The binder covers a surface of the major capsid protein from the Patescibacteria group where helices and loops present a mix of nonpolar and polar side chains. It is an 80-residue minibinder that meets this surface with its second and fourth helices. All structures and effects on binding described here are computed, not measured.

Target sequence: MAATIGTQTLSSVWRNKYRSAIMQSILKKALVAEKICEVDRSNSFYIHNPYSNRPVASVAAVDGSYAITAWTTTEDTLTVTDEVTYGEHIYDFERLLSNYDLFRVRTEEQSYAVALAIDKFVLNNLLEAGNQSYTTPAGGFTTAANINVIISNLVALVSGYADMYKGLFLVVQNTDIPGIFQAQMSSGFSFADLALNNGFATNYGGVDIYVVRTGTFDDQTTTTISGSTTWSNDGRRVFGVKGVSTYAQPGGLRFEEKGVTLKTGVEFATYGYVGFKLWAQKTDLVVDILIA

Starting binder: SLHHMKKKKRKKLNKLLKKFEKYKNDPNEQIFLADEIFIVLVKDKNVTNKEIISVLEYLAKDAPEAVQKVLNGFIDIIRQ

Structure prediction before any mutation:
């Protein structure tokens, strides 16, 4: 039985409406993970990516001996071992449902929290798995003069790989946007070309630039900023080739009523199993960017 | 003021400005909102550069240092 708030009884219609609103709002937020990864739609907790050694032919003298090389197969595996969760105790759930504006605001905020957690999971795993690195000039992306140098060097790091033509991505933080826009304007772009649309900021030099909130990348150093102890000094960004990693969410997101009703309110949880893998043969196609 | 903006865009801008004030204790959210506010302002042909700067300076007046840095970066774009 669902918990009640005061004398009111929650119905399955209201629970399903809340679930549907959260799920549709998450889909509309356009997860950065879905823009840069292949999304696995199977319900498997194990995704296998077999690959084999590259044949190498040889040239020898007429009637010379030749070597027979063994065919080898190596398997790389994505294993889903992580879970995204959001739980909330709602003391006045029926008032939330009866107030259309409050209901919309609440589902939107929860959808952002879940989307942020998924992007954090994917982006930080990309940073850990990527095999290349690049250190920006001093000032990083906030100095507009650096942008062309950074983009050119990043593209050069992956330019020798056939996969680079699948599309290039760069994920930056909101604090980087003024410098990137200034570089665009100096390169002859107009204000009409500027966009910030569902996490996509712009295409610059053939690279799709996506924006995440400050704090999405893991911060290995805590810095106190004036007036706030939670400001990230995260000096990392990520660049790479789209589709060289896989994101999996078997079973999709689930909405569950949690706990036993004690006295007031209702507990709800949104959760889902999540997995990520940058395939072993593709690690050179992701670059860990260090801000100098 | 901004009365020359189309009604639909002015409503969007006012909604963003209200959110900016609501999140004055969340600098990360204010930075995100500053980016959106800048784009709304610069894409409206009826908004002058002087008006854009006035709005951005108003938002920066009481904002945390990190938010001010972003807003000042946008102001610099308009002044160049």
């Amino acid at each position: 039985m669902a918990a009640t708030i005061g004398t009111q009884t929650l119905s399955s219609v209201w629970r399903n409406k809340y679930r549907s609103a959260i799920m549709q709002s998450i889909l509309k937020k356009a997860l950065v993970a879905e823009k840069i990864c292949e999304v696995d739609r199977s319900n498997s907790f194990y995704i296998h990516n077999p690959y084999s050694n590259r044949p190498v032919a040889s040239v020898a003298a007429v009637d010379g001996s030749y070597a027979i090389t063994a065919w080898t197969t190596t398997e790389d595996t994505l294993t889903v071992t992580d879970e995204v969760t959001y739980g909330e105790h709602i003391y006045d759930f029926e008032r939330l449902l009866s107030n259309y504006d409050l209901f919309r605001v609440r589902t939107e905020e929860q959808s952002y929290a879940v989307a942020l957690a998924i992007d954090k999971f994917v982006l930080n795993n990309l940073l850990e798995a990527g095999n290349q690195s690049y250190t920006t000039p001093a000032g990083g992306f906030t100095t507009a003069a650096n942008i062309n140098v950074i983009i050119s060097n990043l593209v050069a790091l992956v330019s020798g790989y056939a996969d680079m033509y699948k599309g290039l991505f760069l994920v930056v933080q909101n604090t980087d946007i003024p410098g990137i826009f200034q570089a665009q304007m100096s390169s002859g772009f107009s204000f009409a070309d500027l966009a910030l649309n569902n996490g996509f900021a712009t295409n610059y030099g053939g690279v799709d630039i996506y924006v995440v909130r400050t704090g999405t990348f893991d911060d290995q150093t805590t810095t106190t900023i004036s007036g706030s102890t939670t400001w990230s000094n995260d000096g990392r960004r990520v660049f790479g080739v789209k589709g060289v990693s896989t994101y999996a969410q078997p079973g999709g997101l689930r909405f569950e009523e949690k706990g036993v009703t004690l006295k007031t309110g209702v507990e709800f949880a949104t959760y889902g199993y999540v997995g990520f893998k940058l395939w072993a043969q593709k690690t050179d196609l992701v670059v860990d960017i260090l801000i100098a | 003021s901004l009365h020359h903006m189309k009604k639909k865009k002015r409503k969007k801008l006012n909604k963003l400005l209200k959110k900016f004030e609501k999140y004055k204790n969340d600098p990360n959210e204010q930075i995100f909102l500053a980016d959106e506010i800048f784009i709304v302002l610069v894409k409206d042909k009826n908004v002058t550069n002087k008006e854009i700067i006035s709005v951005l300076e108003y938002l920066a007046k009481d904002a945390p240092e990190a938010v001010q840095k972003v807003l000042n970066g946008f102001i610099d774009i308009i002044r160049q």

The first mutant carries p.Phe32Asp and p.Asn49Lys. Binder Phe32, in helix 2, rests against target Asn174 and Arg213, while Asn49, in helix 3, has no lasting contact. The predicted verdict on this pair is beneficial, and both mutations are kept. Asp32 hydrogen-bonds to Asn174 and forms a salt bridge with Arg213, and binder Asn28 now leans on that arginine too. Lys49 stays off the interface, so the new polar pairing is the likelier cause in this background.

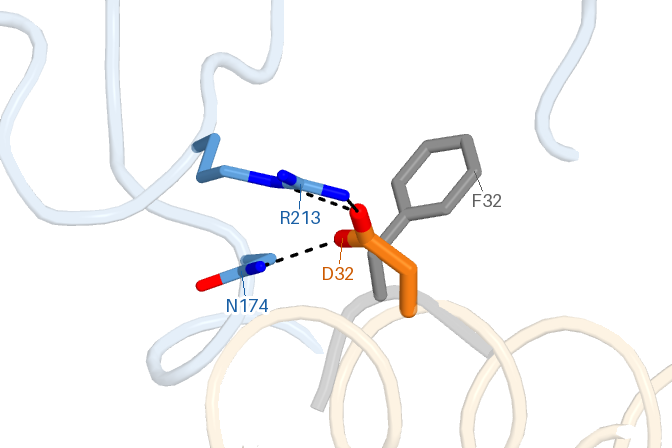
Close-up of p.Phe32Asp, with the old side chain gray, the new one orange, and target Asn174 and Arg213 blue. In every panel, a dashed line is a polar contact in that particular model; the discussion ignores those that don't recur across predictions.

Next come p.Tyr23Phe, p.Asp32Phe and p.Lys43Glu. Binder Tyr23 has no regular partner, Asp32 pairs with target Asn174 and Arg213, and Lys43 touches target Ala192 and hydrogen-bonds to the Leu194 backbone. Bottom line on this mutant: far poorer predicted binding. No reliable pose emerges. The starting design accommodates Phe32, so suspicion falls on Glu43, whose carboxylate cannot donate a hydrogen bond as lysine does.

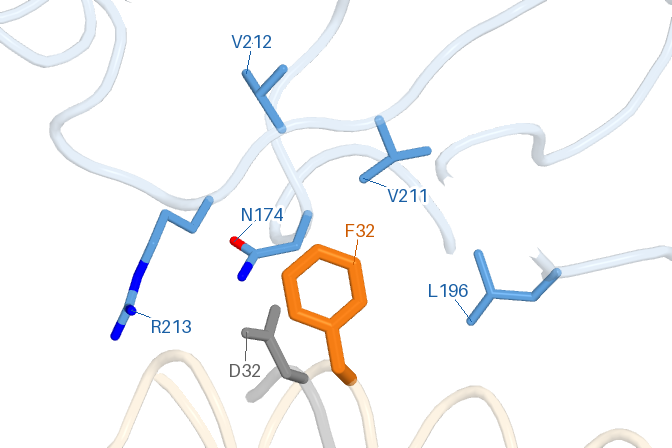
Close-up of p.Asp32Phe with target Asn174, Leu196, Val211, Val212 and Arg213.

The mutation p.Phe74Arg replaces a helix 4 ring that lies against target Ile177, Pro178 and Phe181. It appears to impair modelled binding severely, and the binder can no longer be placed with confidence. Burying a charge among these nonpolar residues is probably too costly.

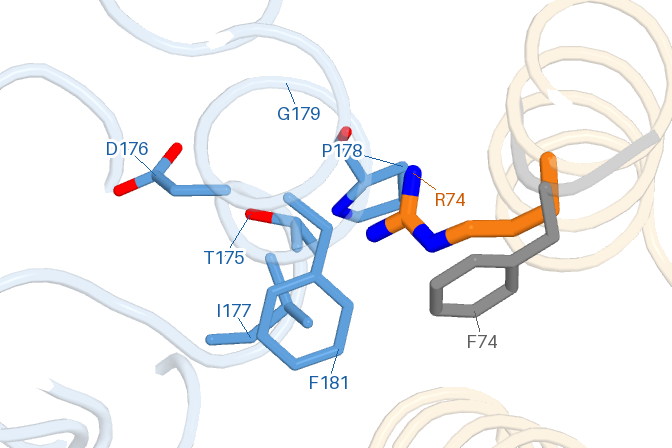
The p.Phe74Arg mutant laid onto the earlier pose, near target Thr175, Ile177, Pro178 and Phe181.

Helix 2 takes p.Asn28Asp and p.Phe38Leu together. Binder Asn28 touches target Arg213 and hydrogen-bonds to the Thr214 backbone, and binder Phe38 meets target Phe181. In silico, affinity declines sharply relative to the best design so far. There is no trustworthy pose to inspect. Leucine may cover Phe181 less well, and aspartate lacks the amide's donor group, but the two effects cannot be separated.

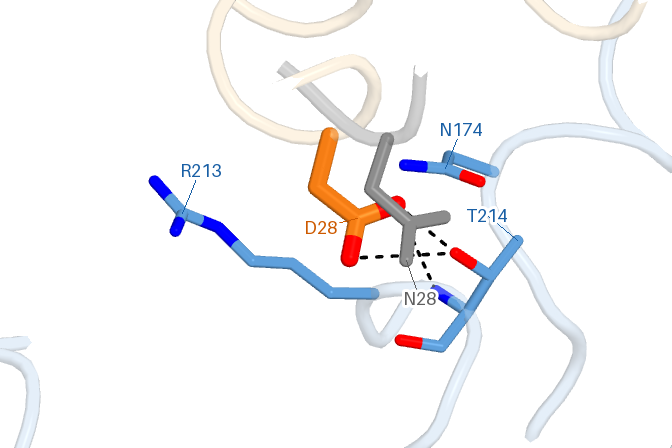
Close-up of p.Asn28Asp with target Asn174, Arg213 and Thr214.

Another mutant pairs p.Ile39Gln with p.Phe74Arg. Binder Ile39 sits among target Phe181, Ala195 and Leu196, and binder Phe74 covers target Ile177, Pro178 and Phe181. This mutant is predicted to bind far less tightly than the best design so far. Its placement is again uncertain. Arg74 alone produces a large loss, so little can be concluded about Gln39.

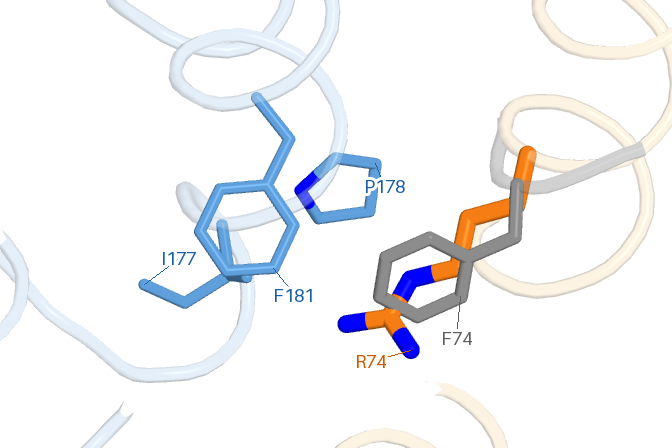
The mutant containing p.Phe74Arg laid onto the earlier pose, with target Ile177, Pro178 and Phe181.

The set p.Asn28Asp, p.Glu29Met and p.Asp35Ala alters three polar residues of binder helix 2. Asn28 contacts target Arg213 and Thr214, Glu29 forms a salt bridge with Arg213, and Asp35 lies against target Ile177 and Leu196. The computed verdict is beneficial, and all three are carried forward. Asp28 hydrogen-bonds to target Asn174 and Thr214, Met29 only grazes Arg213, and Ala35 rests on Ile177. Binder Asp26 gains a salt bridge to Arg213 as Asp32 loses its own. Taking a carboxylate off the nonpolar surface at position 35 plausibly helps, though that change is not isolated.

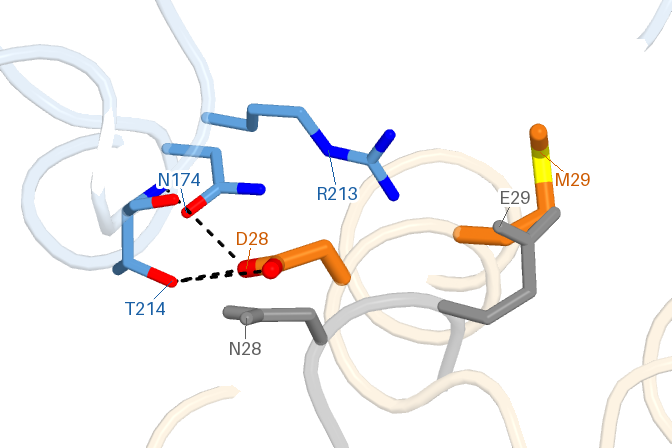
Close-up of p.Asn28Asp and p.Glu29Met with target Asn174, Arg213 and Thr214.

On this background come p.Asp28Ser, p.Lys43Trp and p.Ile78Trp. Binder Asp28 bonds to target Asn174 and Thr214, Lys43 holds the backbone of target Leu194, and Ile78, in helix 4, touches target Phe191. The bottom line is much poorer predicted binding. The pose shifts: Ser28 bonds to target Tyr112, Trp43 lies on the loop around Ala192, and Trp78 reaches target Pro178, Phe181, Gln182 and Met185. Binder Lys19 gains a salt bridge to target Glu108, but binder Lys22 and Asp26 approach like charges on target Arg104 and Glu109. The two bulky rings may force the helices out of register.

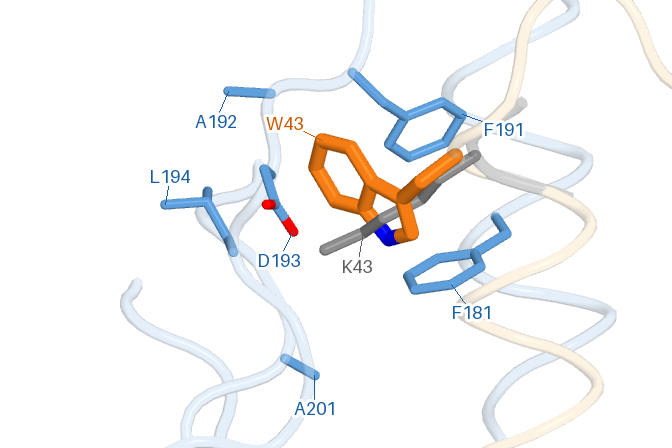
View of p.Lys43Trp with the old binder laid onto the new pose, near target Phe191, Ala192 and Leu194.

The pair p.Lys43Leu and p.Ile78Tyr also changes the binder lysine that meets target Ala192 and Leu194, and the isoleucine beside target Phe191. It appears to weaken predicted binding greatly, leaving no dependable pose. Leucine cannot supply the hydrogen bond to the target backbone, and tyrosine may crowd its neighbours; either could be responsible.

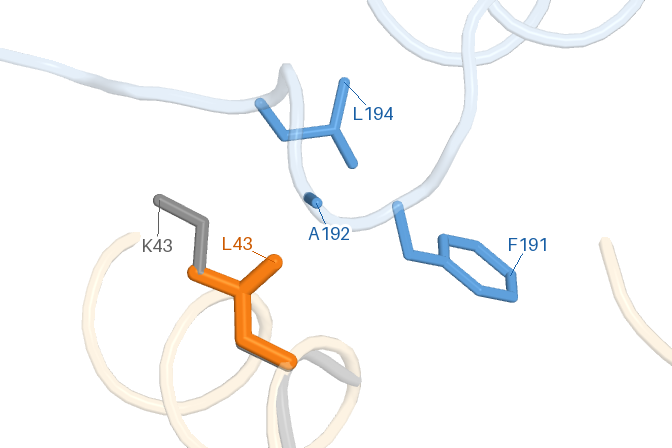
The mutant containing p.Lys43Leu laid onto the earlier pose, with target Phe191, Ala192 and Leu194.

Alone, p.Asp28Asn puts an amide back where the binder's aspartate contacts target Asn174, Arg213 and Thr214. In silico, affinity improves over the best design so far, and the mutation stays. Asn28 hydrogen-bonds to Asn174 and the Thr214 backbone, and binder Asp32 regains its salt bridge with Arg213. A neutral group that both donates and accepts hydrogen bonds probably suits this spot better than another acid near binder Asp26 and Asp32.

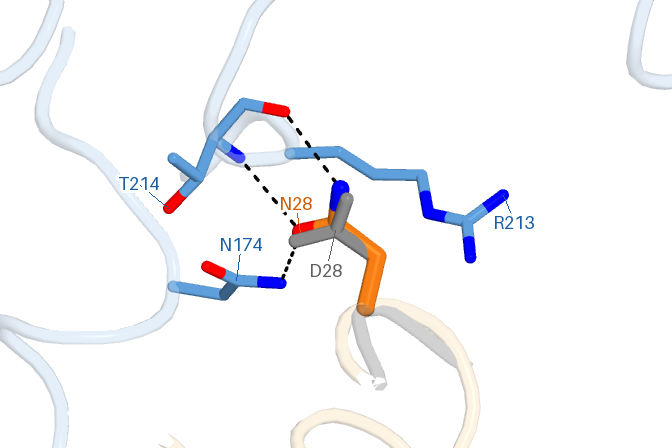
Close-up of p.Asp28Asn with target Asn174, Arg213 and Thr214.

In helix 4, p.Gly73Met adds a side chain where glycine just brushes target Pro178. The mutant is expected to bind much less tightly than the best design so far. Met73 contacts target Thr142 and Pro178, which does not explain the loss; the close approach of the helix may simply leave little room.

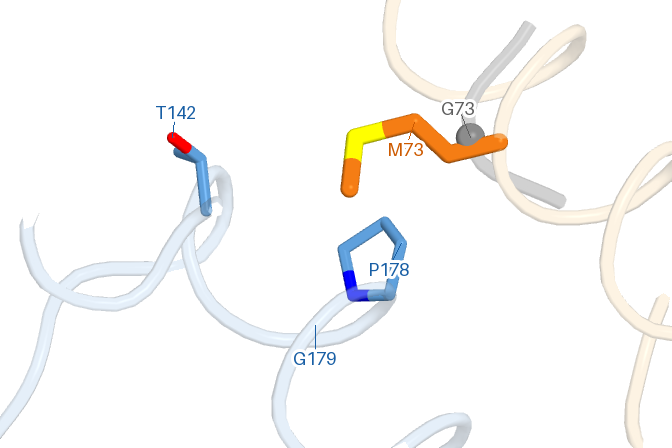
Close-up of p.Gly73Met with target Thr142, Pro178 and Gly179.

The following mutant combines p.Asn25Asp, p.Asn28Asp and p.Val42Gly. Binder Asn25 is a loop residue without a stable contact, Asn28 bonds to target Asn174 and Thr214, and Val42 leans on target Phe191. The predicted verdict is strongly detrimental. Asp28 still makes hydrogen bonds, but the salt bridge from binder Asp32 to target Arg213 disappears. Gly42 hardly reaches Phe191, which loses binder Ile77 and picks up Phe38 and Lys43. The preference already seen for Asn28 suggests that Asp28 contributes, perhaps aggravated by the extra charge at 25.

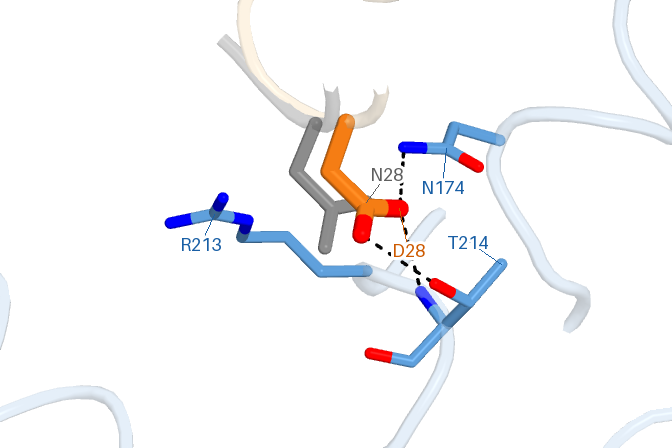
View of p.Asn28Asp beside target Asn174, Arg213 and Thr214.

With p.Met29Glu and p.Asp32Phe, two starting residues return. Binder Met29 scarcely meets target Arg213, while Asp32 pairs with that arginine and target Asn174. Bottom line on the pair: improved predicted binding, and both are kept. Glu29 forms a salt bridge with Arg213, and Phe32 spreads across target Asn174, Ile177, Leu196, Val211 and Arg213. Glutamate likely satisfies the charge while the ring covers nonpolar surface. The ring reaches more of the target than at the start, possibly because binder Ala35 leaves room, which could explain why aspartate was favored earlier.

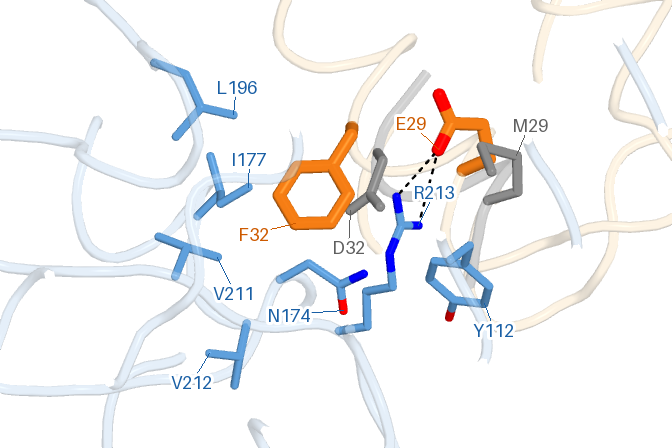
Close-up of p.Asp32Phe and p.Met29Glu with target Asn174, Ile177, Leu196, Val211 and Arg213.

Next are p.Lys22Arg, p.Val42Gly and p.Pro64Ala. Binder Lys22 skims target Val105, Val42 touches target Phe191, and loop residue Pro64 has no consistent partner. Together they appear to leave predicted binding about the same, and they are not adopted. Arg22 and Ala64 make no lasting contact. Gly42 keeps only a faint touch on Phe191, binder Ile77 lets go of it, and Lys43 loses its backbone hydrogen bond. Binder Phe38 now meets Phe191 and may compensate.

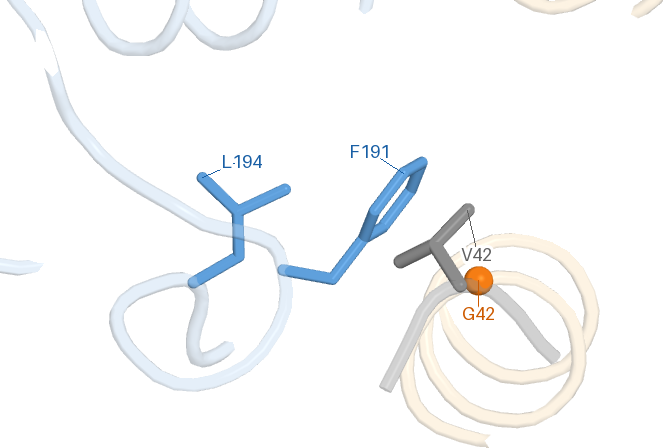
Close-up of p.Val42Gly with target Phe191 and Leu194.

The mutations p.Glu29Phe and p.Phe74Tyr replace the salt-bridge partner of target Arg213 and the ring on target Ile177, Pro178 and Phe181. Computed affinity falls steeply relative to the best design so far. Phe29 finds no steady partner, while Tyr74 keeps the same neighbours. Binder Phe32 loses target Ile177 and Leu196, and binder Val70 loses target Thr175. The missing salt bridge, a hydroxyl in a nonpolar site, or both may account for the drop.

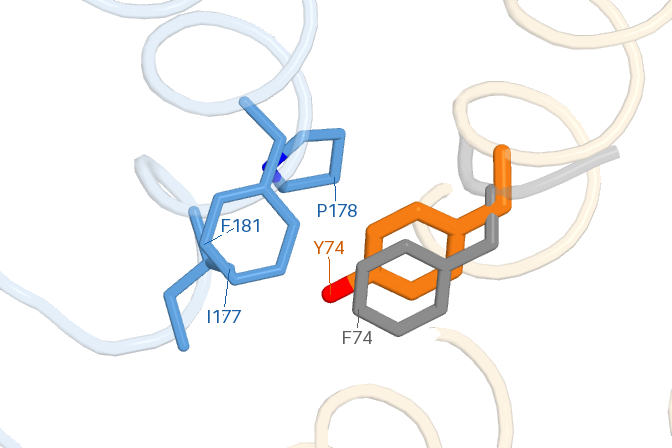
Close-up of p.Phe74Tyr with target Ile177, Pro178 and Phe181.

A further mutant carries p.Asn28Thr, p.Lys43Leu and p.Ile77Tyr. Binder Asn28 bonds to target Asn174 and Thr214, Lys43 to the backbone of target Leu194, and Ile77 nestles among target Pro178, Phe181, Gln182 and Phe191. It is predicted to bind far more weakly than the best design so far. No credible pose remains, so altered hydrogen bonding cannot be told apart from crowding by tyrosine.

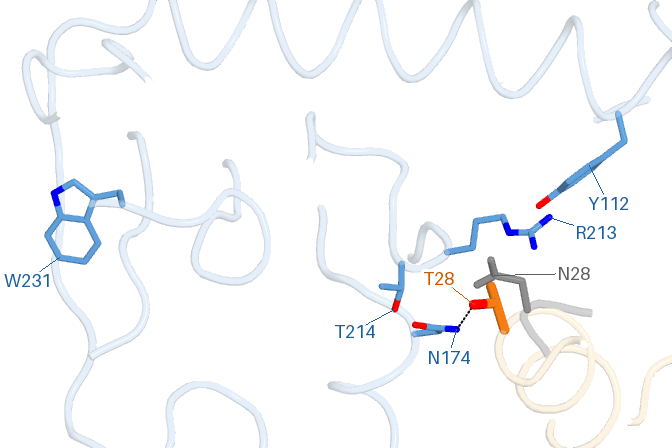
Close-up of p.Asn28Thr with target Tyr112, Asn174, Arg213, Thr214 and Trp231.

The best design overall is the one obtained with p.Met29Glu and p.Asp32Phe: SLHHMKKKKRKKLNKLLKKFEKYKNDPNEQIFLAAEIFIVLVKDKNVTKKEIISVLEYLAKDAPEAVQKVLNGFIDIIRQ

It differs from the start only by p.Asp35Ala and p.Asn49Lys, yet its predicted binding is far better, and its interface is modelled with confidence. Of the two residues, only Ala35 touches the target, making it the likelier contributor.

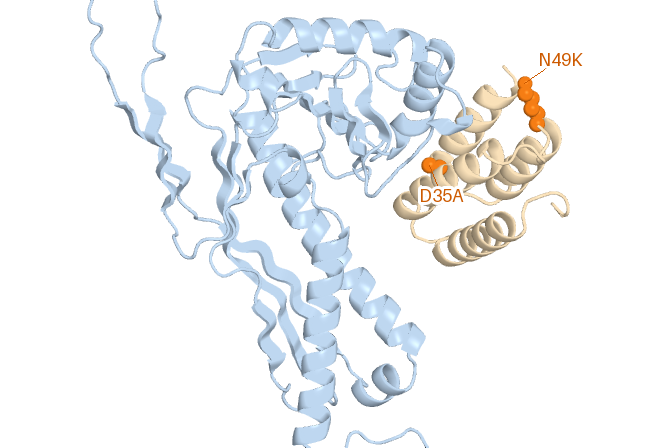
The whole final complex, with the target pale blue, the binder pale orange, and the side chains that differ from the start as orange spheres.

Against this target, the predictions favor a nonpolar centre with polar contacts at its edges. Binder Phe32, a small Ala35, Phe38 and Ile39 in helix 2, with Val70, Phe74 and Ile77 in helix 4, cover the surface around target Ile177, Pro178, Phe181 and Phe191. At one edge, they favor the amide of binder Asn28 for target Asn174 and Thr214, and an acid such as Glu29 for target Arg213. At the other, they favor binder Lys43 by the target's Leu194 backbone, although it is only ever replaced alongside other residues; binder position 42 seems more forgiving. They disfavor arginine at 74 and methionine at 73 and, less certainly, an acid at 35 or large aromatic side chains at 77 and 78.